The target was a bacterial 4-vinyl reductase (4VR) domain-containing protein, with this sequence: MADPRDMILGEIQVAASKAMGSSAGAMMRQAGLKASHKIWPELPAGLSVEEAGKIMREGISGIKGFGSFSACEEDGLVKIAFSDCYFASLSADSGQPCGQQPICYFGFGLVEETLARLTGKRTKVELISRDEANGVCHETATPR

The starting binder was a 112-residue nanobody, numbered here sequentially along its chain: EVQLVESGGGLVQAGGSLRLSCVASGITSDYNVMAWYRQPPGNERDWVATIDRYDTYYADSVKGRFTVSRDNAKNTLYLQMNSLEPEDTATYYCWDFDDNIWGQGTLVTVSS

Co-folded model of the target and the binder:
């Protein structure tokens, strides 16, 4: 049985794509940015990526069903794994690949803003690959 | 409160160029998603271009000819329109997605 909220989000995503073309993701990214401040009204600053990753993982796990987050830094590159993403079910209904739907940009914006608040480093989050068997989106955050 | 005022519209011959400006008054974030839309005479308002923190986005009909940009120090969004065609004739509107505010529009007329 389809969750009514998934159906509603799917139709909203389709409508946004028809109205805004390729810029629908930009709108979702901005919504994710704003969500960072709603999820965490206050955050510490000056943290390492690893410290920030722990805070973000804990906060995201507190949002029932949203997914699981991890981040680490290798050679100046922030690597992200986002698993069990709430939005994964939407790809079957939308016809767009999981990880590439406009709503996925909500997640990118959430991570971008929260990392900037915790670490002081402004980054752009991008999908690198999707592991469908394990339900994991592998992403990077690149300095900008 | 945020208010948007477009300017730079006018009459131009086909093949010409214009630069539109949209000045925001009030406090805005440097990272607001901003867009240009246009309404051709007798038609619906169509999306033209969007700018977010990292990227710009364009409707296929204007890609390669139009460039959206912004100057955060001046709270101003720009649309550089080159190689104008008669079908670009429209009232051009600036939109701030984050505040859901539209400007009043500026008329661009492209004569053949």
């Amino acid at each position: 049985m389809a969750d009514p909220r998934d159906m509603i989000l799917g139709e909203i995503q389709v409508a946004a794509s028809k109205a805004m073309g390729s810029s629908a993701g930009a709108m979702m990214r901005q919504a994710g940015l704003k969500a960072s401040h709603k999820i965490w009204p206050e955050l510490p600053a000056g943290l390492s990526v690893e410290e920030a990753g722990k805070i973000m993982r804990e906060g995201i796990s507190g949002i029932k069903g949203f997914g699981s987050f991890s981040a680490c830094e290798e050679d100046g590159l922030v690597k992200i794994a986002f698993s069990d993403c709430y939005f994964a079910s939407l790809s079957a209904d939308s016809g767009q690949p999981c990880g590439q739907q406009p709503i996925c940009y909500f997640g990118f914006g959430l991570v971008e803003e929260t990392l900037a608040r915790l670490t002081g480093k402004r980054t752009k989050v991008e999908l690198i690959s999707r592991d469908e068997a394990n339900g994991v989106c592998h992403e990077t955050a690149t300095p900008r | 409160e945020v208010q948007l005022v477009e300017s730079g519209g006018g009459l131009v011959q086909a093949g010409g160029s214009l630069r539109l400006s949209c000045v925001a008054s009030g406090i805005t974030s440097d990272y607001n998603v901003m867009a240009w839309y246009r309404q051709p005479p007798g038609n619906e308002r169509d999306w033209v271009a969007t700018i977010d923190r990292y990227d710009t986005y364009y409707a296929d009909s204007v890609k390669g000819r139009f460039t959206v940009s912004r100057d955060n120090a001046k709270n101003t969004l720009y649309l550089q329109m080159n190689s104008l065609e008669p079908e670009d004739t429209a009232t051009y509107y600036c939109w701030d997605f984050d505040d859901n505010i539209w400007g009043q529009g500026t008329l661009v007329t492209v004569s053949s």

The site centered on a stretch of the target running from Met20 to Lys34, much of it helical. Beside it lay a charged patch formed by Glu112, Arg122, Lys124 and Arg144, which faced the binder's CDR2. All structures and binding effects described here were computed, not measured.

The first trial applied Tyr57Arg to the starting design, replacing a CDR2 ring that lay against the target's Ser22, Ser23 and Ala26. The substitution was predicted to be strongly detrimental to binding. The variant could not be placed reliably on the target, perhaps because a flexible, charged chain fitted these small, neutral residues poorly.

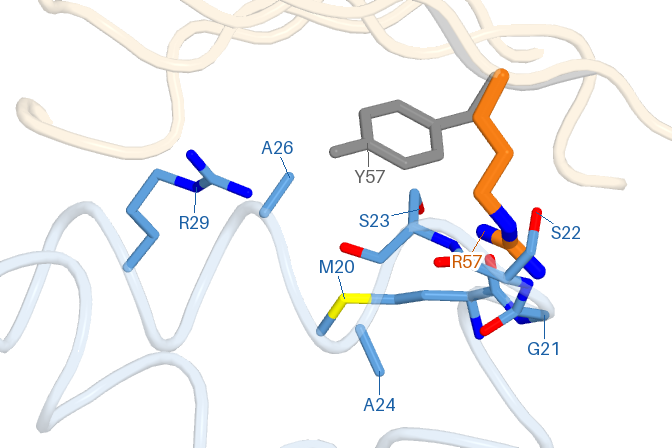
Tyr57Arg overlaid on the earlier pose near target Ser22, Ser23 and Ala26, with the old side chain gray, the new one orange and target residues blue. Each close-up shows one of several predicted models, with close polar atoms joined by dashes; the text follows the consensus of the predictions, so the two can differ.

The second trial combined Tyr31Ser in CDR1 with Phe97Glu in CDR3. The backbone of Tyr31 had hydrogen-bonded to the target's Gln30, while Phe97 had rested on Met27 and Gln30. With both installed, the binder was expected to be far inferior. No dependable complex emerged. A carboxylate against methionine was a plausible cause, although the two effects could not be separated.

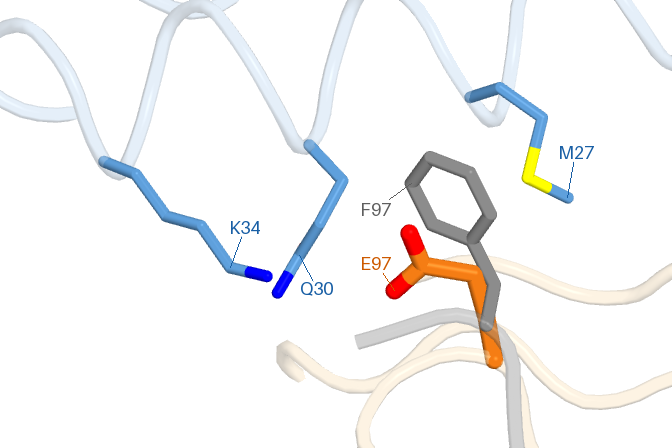
Phe97Glu beside target Met27, Gln30 and Lys34.

Next came Asp55Ile and Tyr57Phe, altering a salt-bridge partner of the target's Lys124 and the ring over Ser22, Ser23 and Ala26. Carrying the pair, the binder was greatly impaired in predicted binding relative to the current lead. Its position on the target was uncertain. Isoleucine could not pair with lysine, which chemically seemed a greater loss than one hydroxyl.

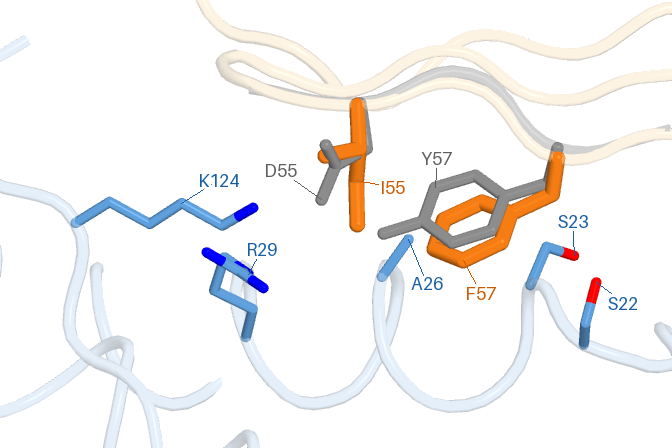
Asp55Ile and Tyr57Phe overlaid on the earlier pose near target Ser23, Ala26 and Lys124.

Tyr31Asn changed only the residue whose backbone bonded to the target's Gln30. It was predicted to be roughly neutral and was not retained. Asn31 kept that bond, touched the target's Leu33 and hydrogen-bonded to Arg122. The binder's Asp30 also paired with Arg122, but its Tyr54 left Arg29, so gains and losses may have canceled.

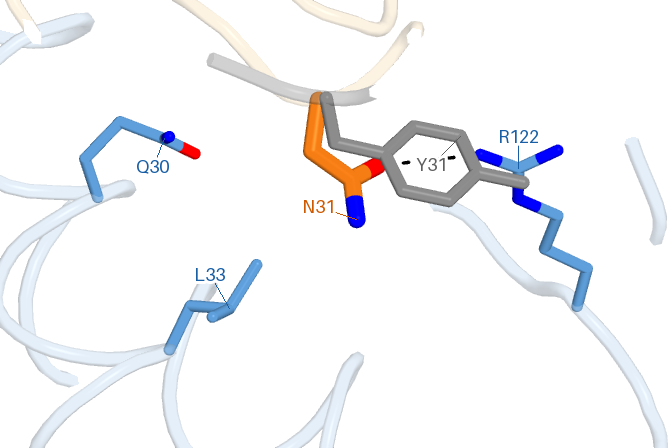
Tyr31Asn with target Gln30, Leu33 and Arg122.

Tyr54Val and Asp55Val were then tried together in CDR2. Tyr54 had contacted the target's Arg29, Glu112, Lys124 and Arg144 and hydrogen-bonded to the Thr123 backbone, while Asp55 had paired with Lys124. The result was a far inferior binder in prediction, with no well-defined binding arrangement. Two short, nonpolar side chains presumably offered neither the reach nor the polarity this patch required.

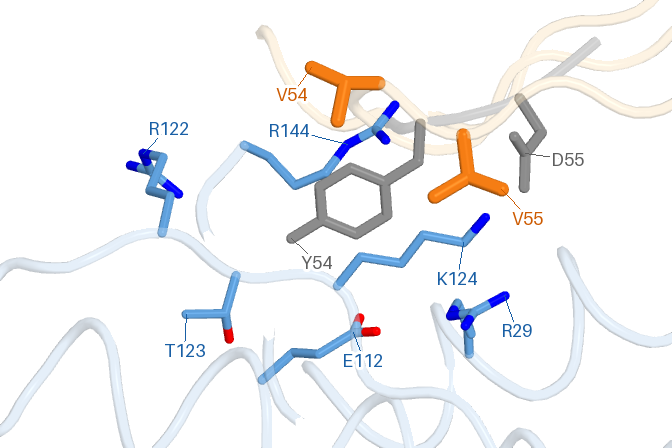
Tyr54Val and Asp55Val among target Arg29, Glu112, Thr123, Lys124 and Arg144.

The sixth trial paired Arg53Tyr with Tyr54Trp. Arg53 had lain against the target's like-charged Arg122, and Tyr54 had spanned the charged patch. This variant was improved in computed binding and became the current lead. Tyr53 packed against Arg122 and Arg144, bonding to the latter through its backbone. Trp54 lay among Arg29, Arg122, Thr123, Lys124 and Arg144 and hydrogen-bonded to Glu112. Elsewhere, framework Tyr37 bonded to the target's Ala19 backbone, while the binder's Val33 and Trp95 left Met27. Relief of repulsion and aromatic packing against cationic side chains probably helped, though neither substitution could be credited alone.

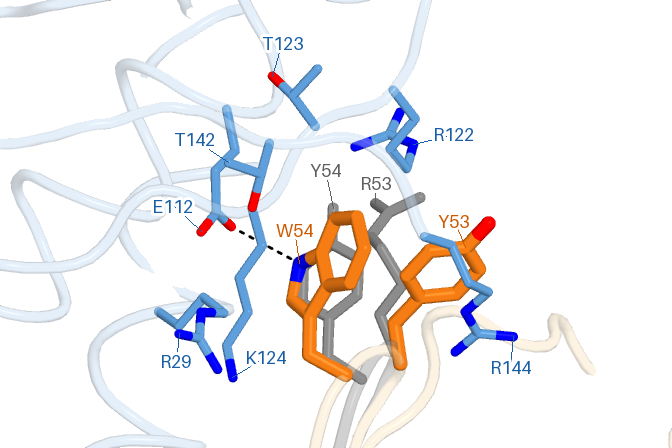
Arg53Tyr and Tyr54Trp among target Arg29, Glu112, Arg122, Lys124 and Arg144.

Tyr53Glu and Asp55Trp replaced the ring on the target's Arg122 and Arg144 and the partner of Lys124. Applied to the new lead, they were predicted to be highly detrimental. Glu53 formed salt bridges with both arginines but approached the like-charged Glu112. Trp55 lay against Arg29, Lys124 and Glu126, and the binder's Tyr31 and Tyr37 lost hydrogen bonds. The new ion pairs apparently failed to repay the repulsion and the lost interactions.

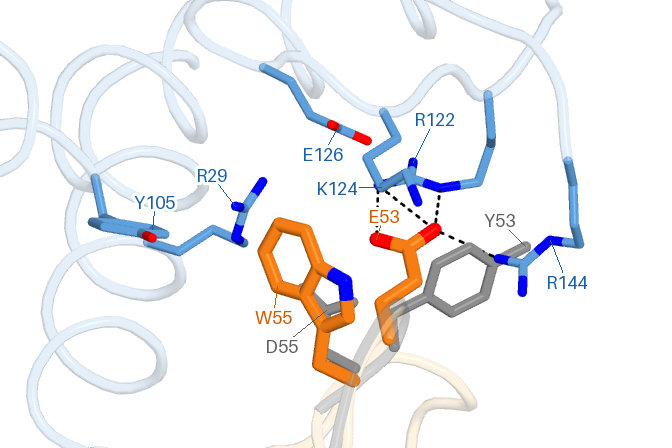
Tyr53Glu and Asp55Trp near target Arg29, Arg122, Lys124, Glu126 and Arg144.

Tyr31Leu followed. In the current lead, Tyr31 packed against and hydrogen-bonded to the target's Arg122, besides its backbone bond to Gln30. With leucine installed, the binder was expected to be superior, and it took over as lead. Leu31 kept the backbone bond and the packing while giving up the hydrogen bond to Arg122. That bond was evidently dispensable, but the contacts did not explain the gain.

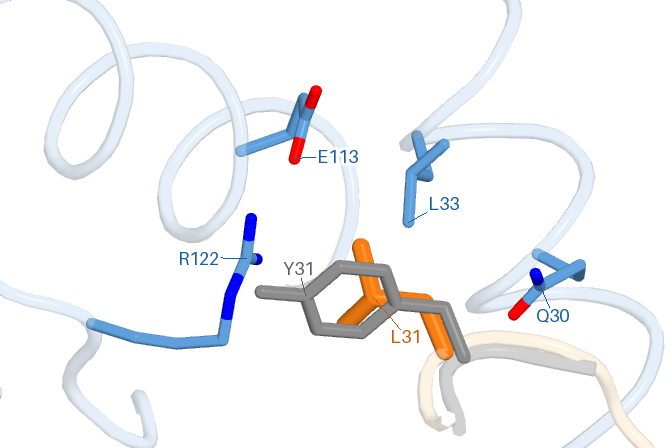
Tyr31Leu with target Gln30, Leu33 and Arg122.

Tyr53Pro and Asp55Thr again altered the residues facing the target's Arg122, Arg144 and Lys124. Carrying them, the binder was impaired in modeled binding. Pro53 retained only the backbone bond to Arg144, and Thr55 found no lasting partner. Trp54 also lost Glu112, Arg122 and Thr123, suggesting that its fit depended on its neighbors.

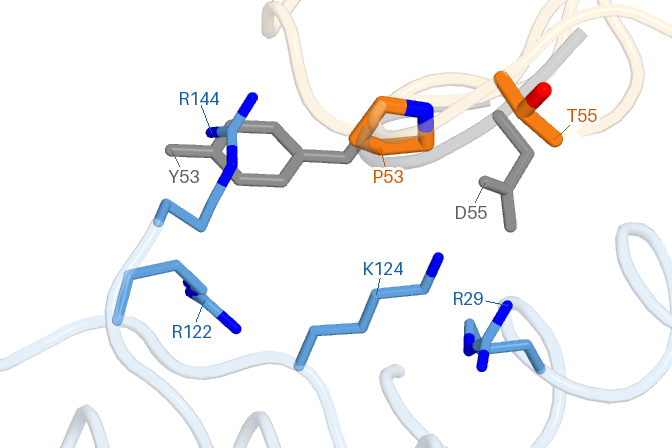
Tyr53Pro and Asp55Thr near target Arg122, Lys124 and Arg144.

Val33Leu lengthened a CDR1 side chain that by now touched only the target's Gln30. It was predicted to be strongly beneficial and was carried forward. Leu33 reached Ala26 as well as Gln30. The binder's Trp95 gained contact with Met20 and Asp98 a backbone bond to Lys34, although Trp47 lost Ser23 and Asp52 its packing on Ala26. The extra carbon probably filled space against the helix and seated the binder better.

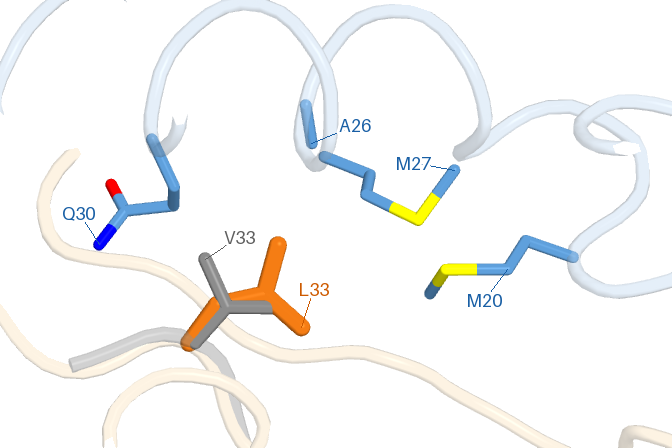
Val33Leu facing target Met20, Ala26, Met27 and Gln30.

Tyr53Arg and Trp54Tyr restored the original residues in place of the rings covering the target's charged patch. The reverted binder was expected to be far inferior to the current lead. Arg53 again crowded the like-charged Arg122, and Leu31 lost both Gln30 and Arg122. Tyr54 still hydrogen-bonded to Glu112 and the Thr123 backbone, so those bonds alone seemed insufficient.

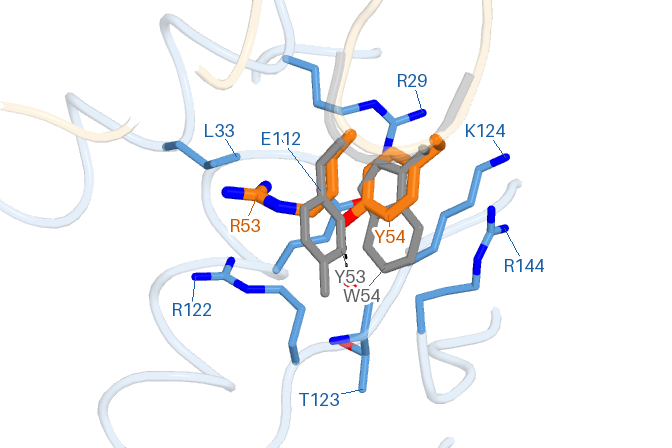
Tyr53Arg and Trp54Tyr among target Arg29, Glu112, Arg122, Thr123 and Arg144.

Tyr53Trp enlarged the ring lying on the target's Arg122 and Arg144. Relative to the current lead, the variant was impaired in predicted binding. Trp53 packed against the target's Leu33 and Arg122 but abandoned Arg144. The binder's Asn32 gained Gln30, yet Leu31 lost its contacts and Trp54 its bond to Glu112. The bulkier ring seemed to displace its neighbors.

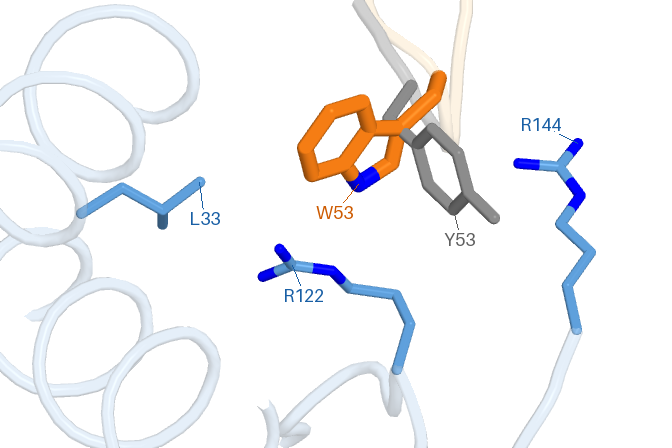
Tyr53Trp with target Leu33, Arg122 and Arg144.

Tyr57Phe, now alone, removed the hydroxyl from the ring on the target's Ser23 and Ala26. It was predicted to be about neutral, and the lead kept tyrosine. Phe57 made the same contacts, implying that the ring was what mattered. This pointed to Asp55Ile as the likelier problem in the third trial, albeit on a different background.

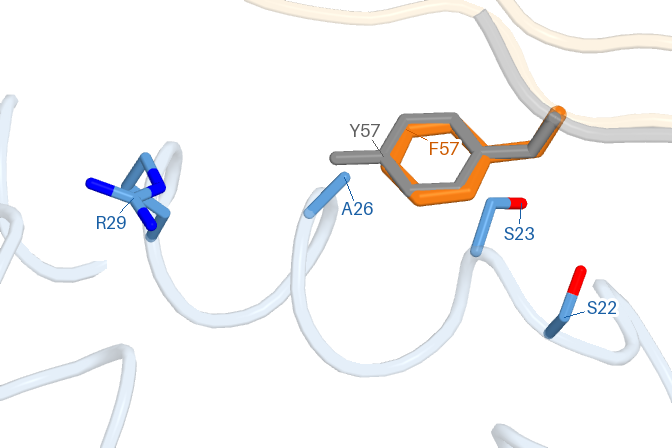
Tyr57Phe beside target Ser22, Ser23 and Ala26.

Leu31Met exchanged the residue that bonded to the target's Gln30 through its backbone and leaned on Arg122. With methionine installed, the binder was expected to be inferior. Met31 held no persistent contact, and Asp98 lost its backbone bond to Lys34. Hydrophobicity alone was apparently not enough, and the flexible chain may have settled less readily than leucine.

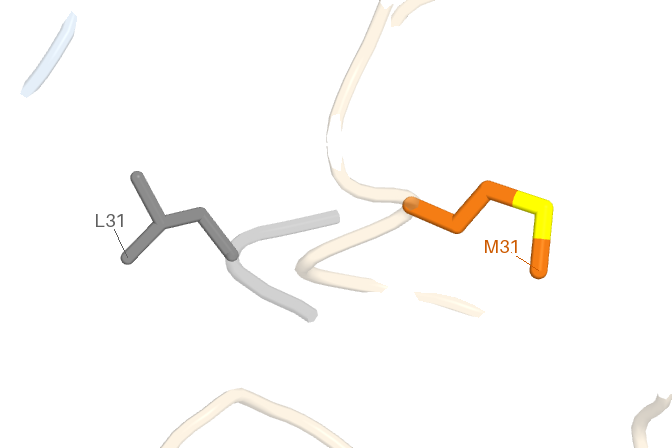
Leu31Met with the earlier binder overlaid on the new pose, and no target residue near enough to be drawn.

Asp52Tyr was combined with Phe97Glu. Asp52 only grazed the target's Ala26 and Arg29, whereas Phe97 rested on Met27 and Gln30. Carrying both, the binder was severely impaired in computed binding. As in the other trial containing Phe97Glu, no reliable complex was obtained, though crowding of the helix by Tyr52 could also have contributed.

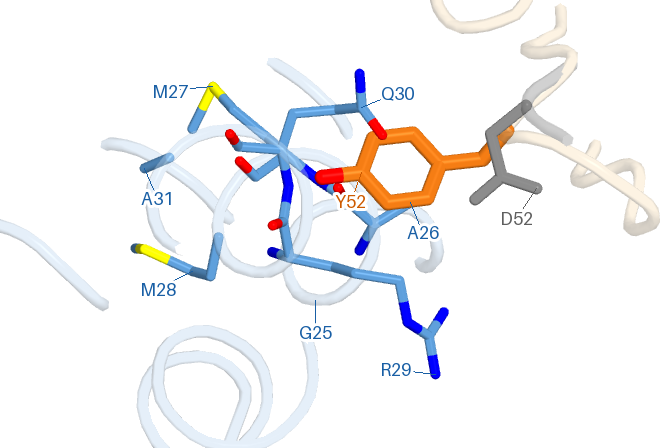
Asp52Tyr overlaid on the earlier pose near target Ala26, Arg29 and Gln30.

Tyr53Gly removed the side chain that covered the target's Arg122 and Arg144. It was predicted to be detrimental. The backbone bond to Arg144 survived, and the binder's Asp30 gained a salt bridge there while its Leu33 reached Met20 and Met27. However, Trp54 lost Glu112, Arg122 and Thr123, just as it had beside proline, suggesting that Tyr53 helped to position it.

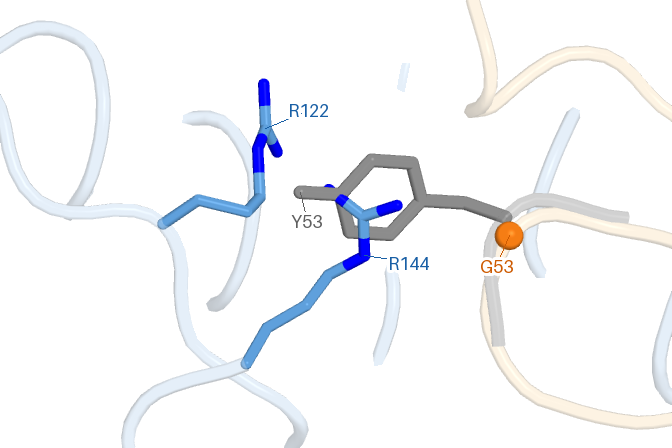
Tyr53Gly beside target Arg122 and Arg144.

Tyr53Gly was then joined by Phe97Val, removing both the ring on the target's arginines and the ring on Met27 and Gln30. This binder was expected to be far inferior to the current lead. Gly53 scarcely reached Arg144, Val97 only brushed Met27, and Leu31, Trp54 and Trp95 each lost a contact. Because glycine alone had cost less, the shortened side chain at 97 probably added to the damage.

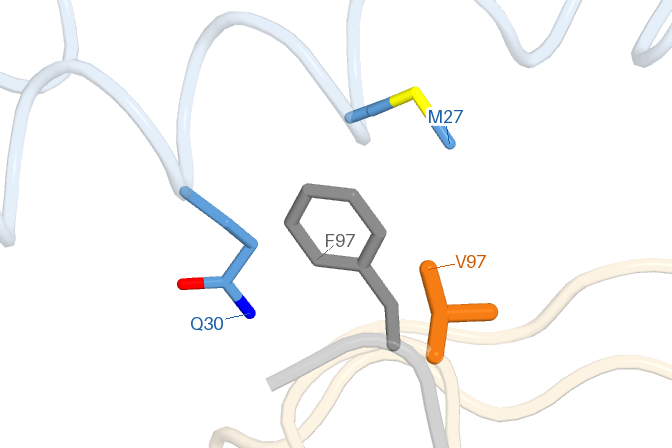
Phe97Val beside target Met27 and Gln30.

The best design overall carried Tyr31Leu, Val33Leu, Arg53Tyr and Tyr54Trp. It was predicted to bind far better than the starting nanobody, with a confidently modeled interface.

Its sequence was: EVQLVESGGGLVQAGGSLRLSCVASGITSDLNLMAWYRQPPGNERDWVATIDYWDTYYADSVKGRFTVSRDNAKNTLYLQMNSLEPEDTATYYCWDFDDNIWGQGTLVTVSS

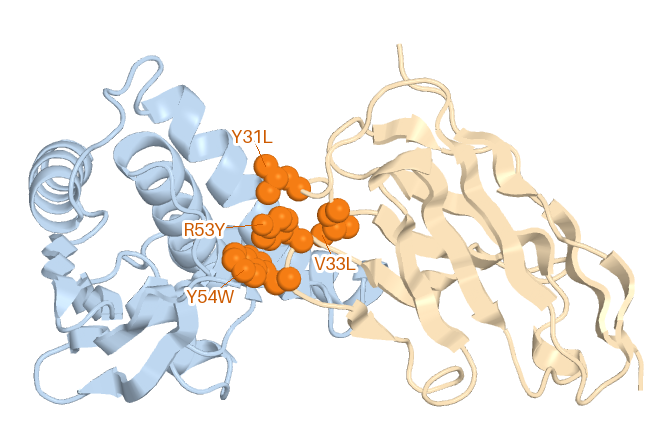
The final complex, with the target pale blue, the binder pale orange and the side chains that differ from the start as orange spheres.

Against the target's charged patch, the predictions favored aromatic surface: binder Tyr53 on Arg122 and Arg144, and Trp54 lying among the basic residues while bonding to Glu112. Beside them, Asp55 paired with Lys124. Along the helical stretch they favored leucine at binder positions 31 and 33, phenylalanine at 97 over Met27 and Gln30, and either tyrosine or phenylalanine at 57 over Ser23 and Ala26. The binder's Tyr37, Trp47, Thr50, Trp95 and Asp98 completed the interface but were never varied.

The predictions disfavored arginine at 57, methionine at 31, and both tryptophan and glycine at 53. Variants that put a charge or proline at 53, replaced Asp55 or removed the ring at 54 or 97 also fared worse, although always with a second substitution present. Overall, the computed preference was for well-fitted aromatic and branched side chains, with the salt bridge to Lys124 preserved.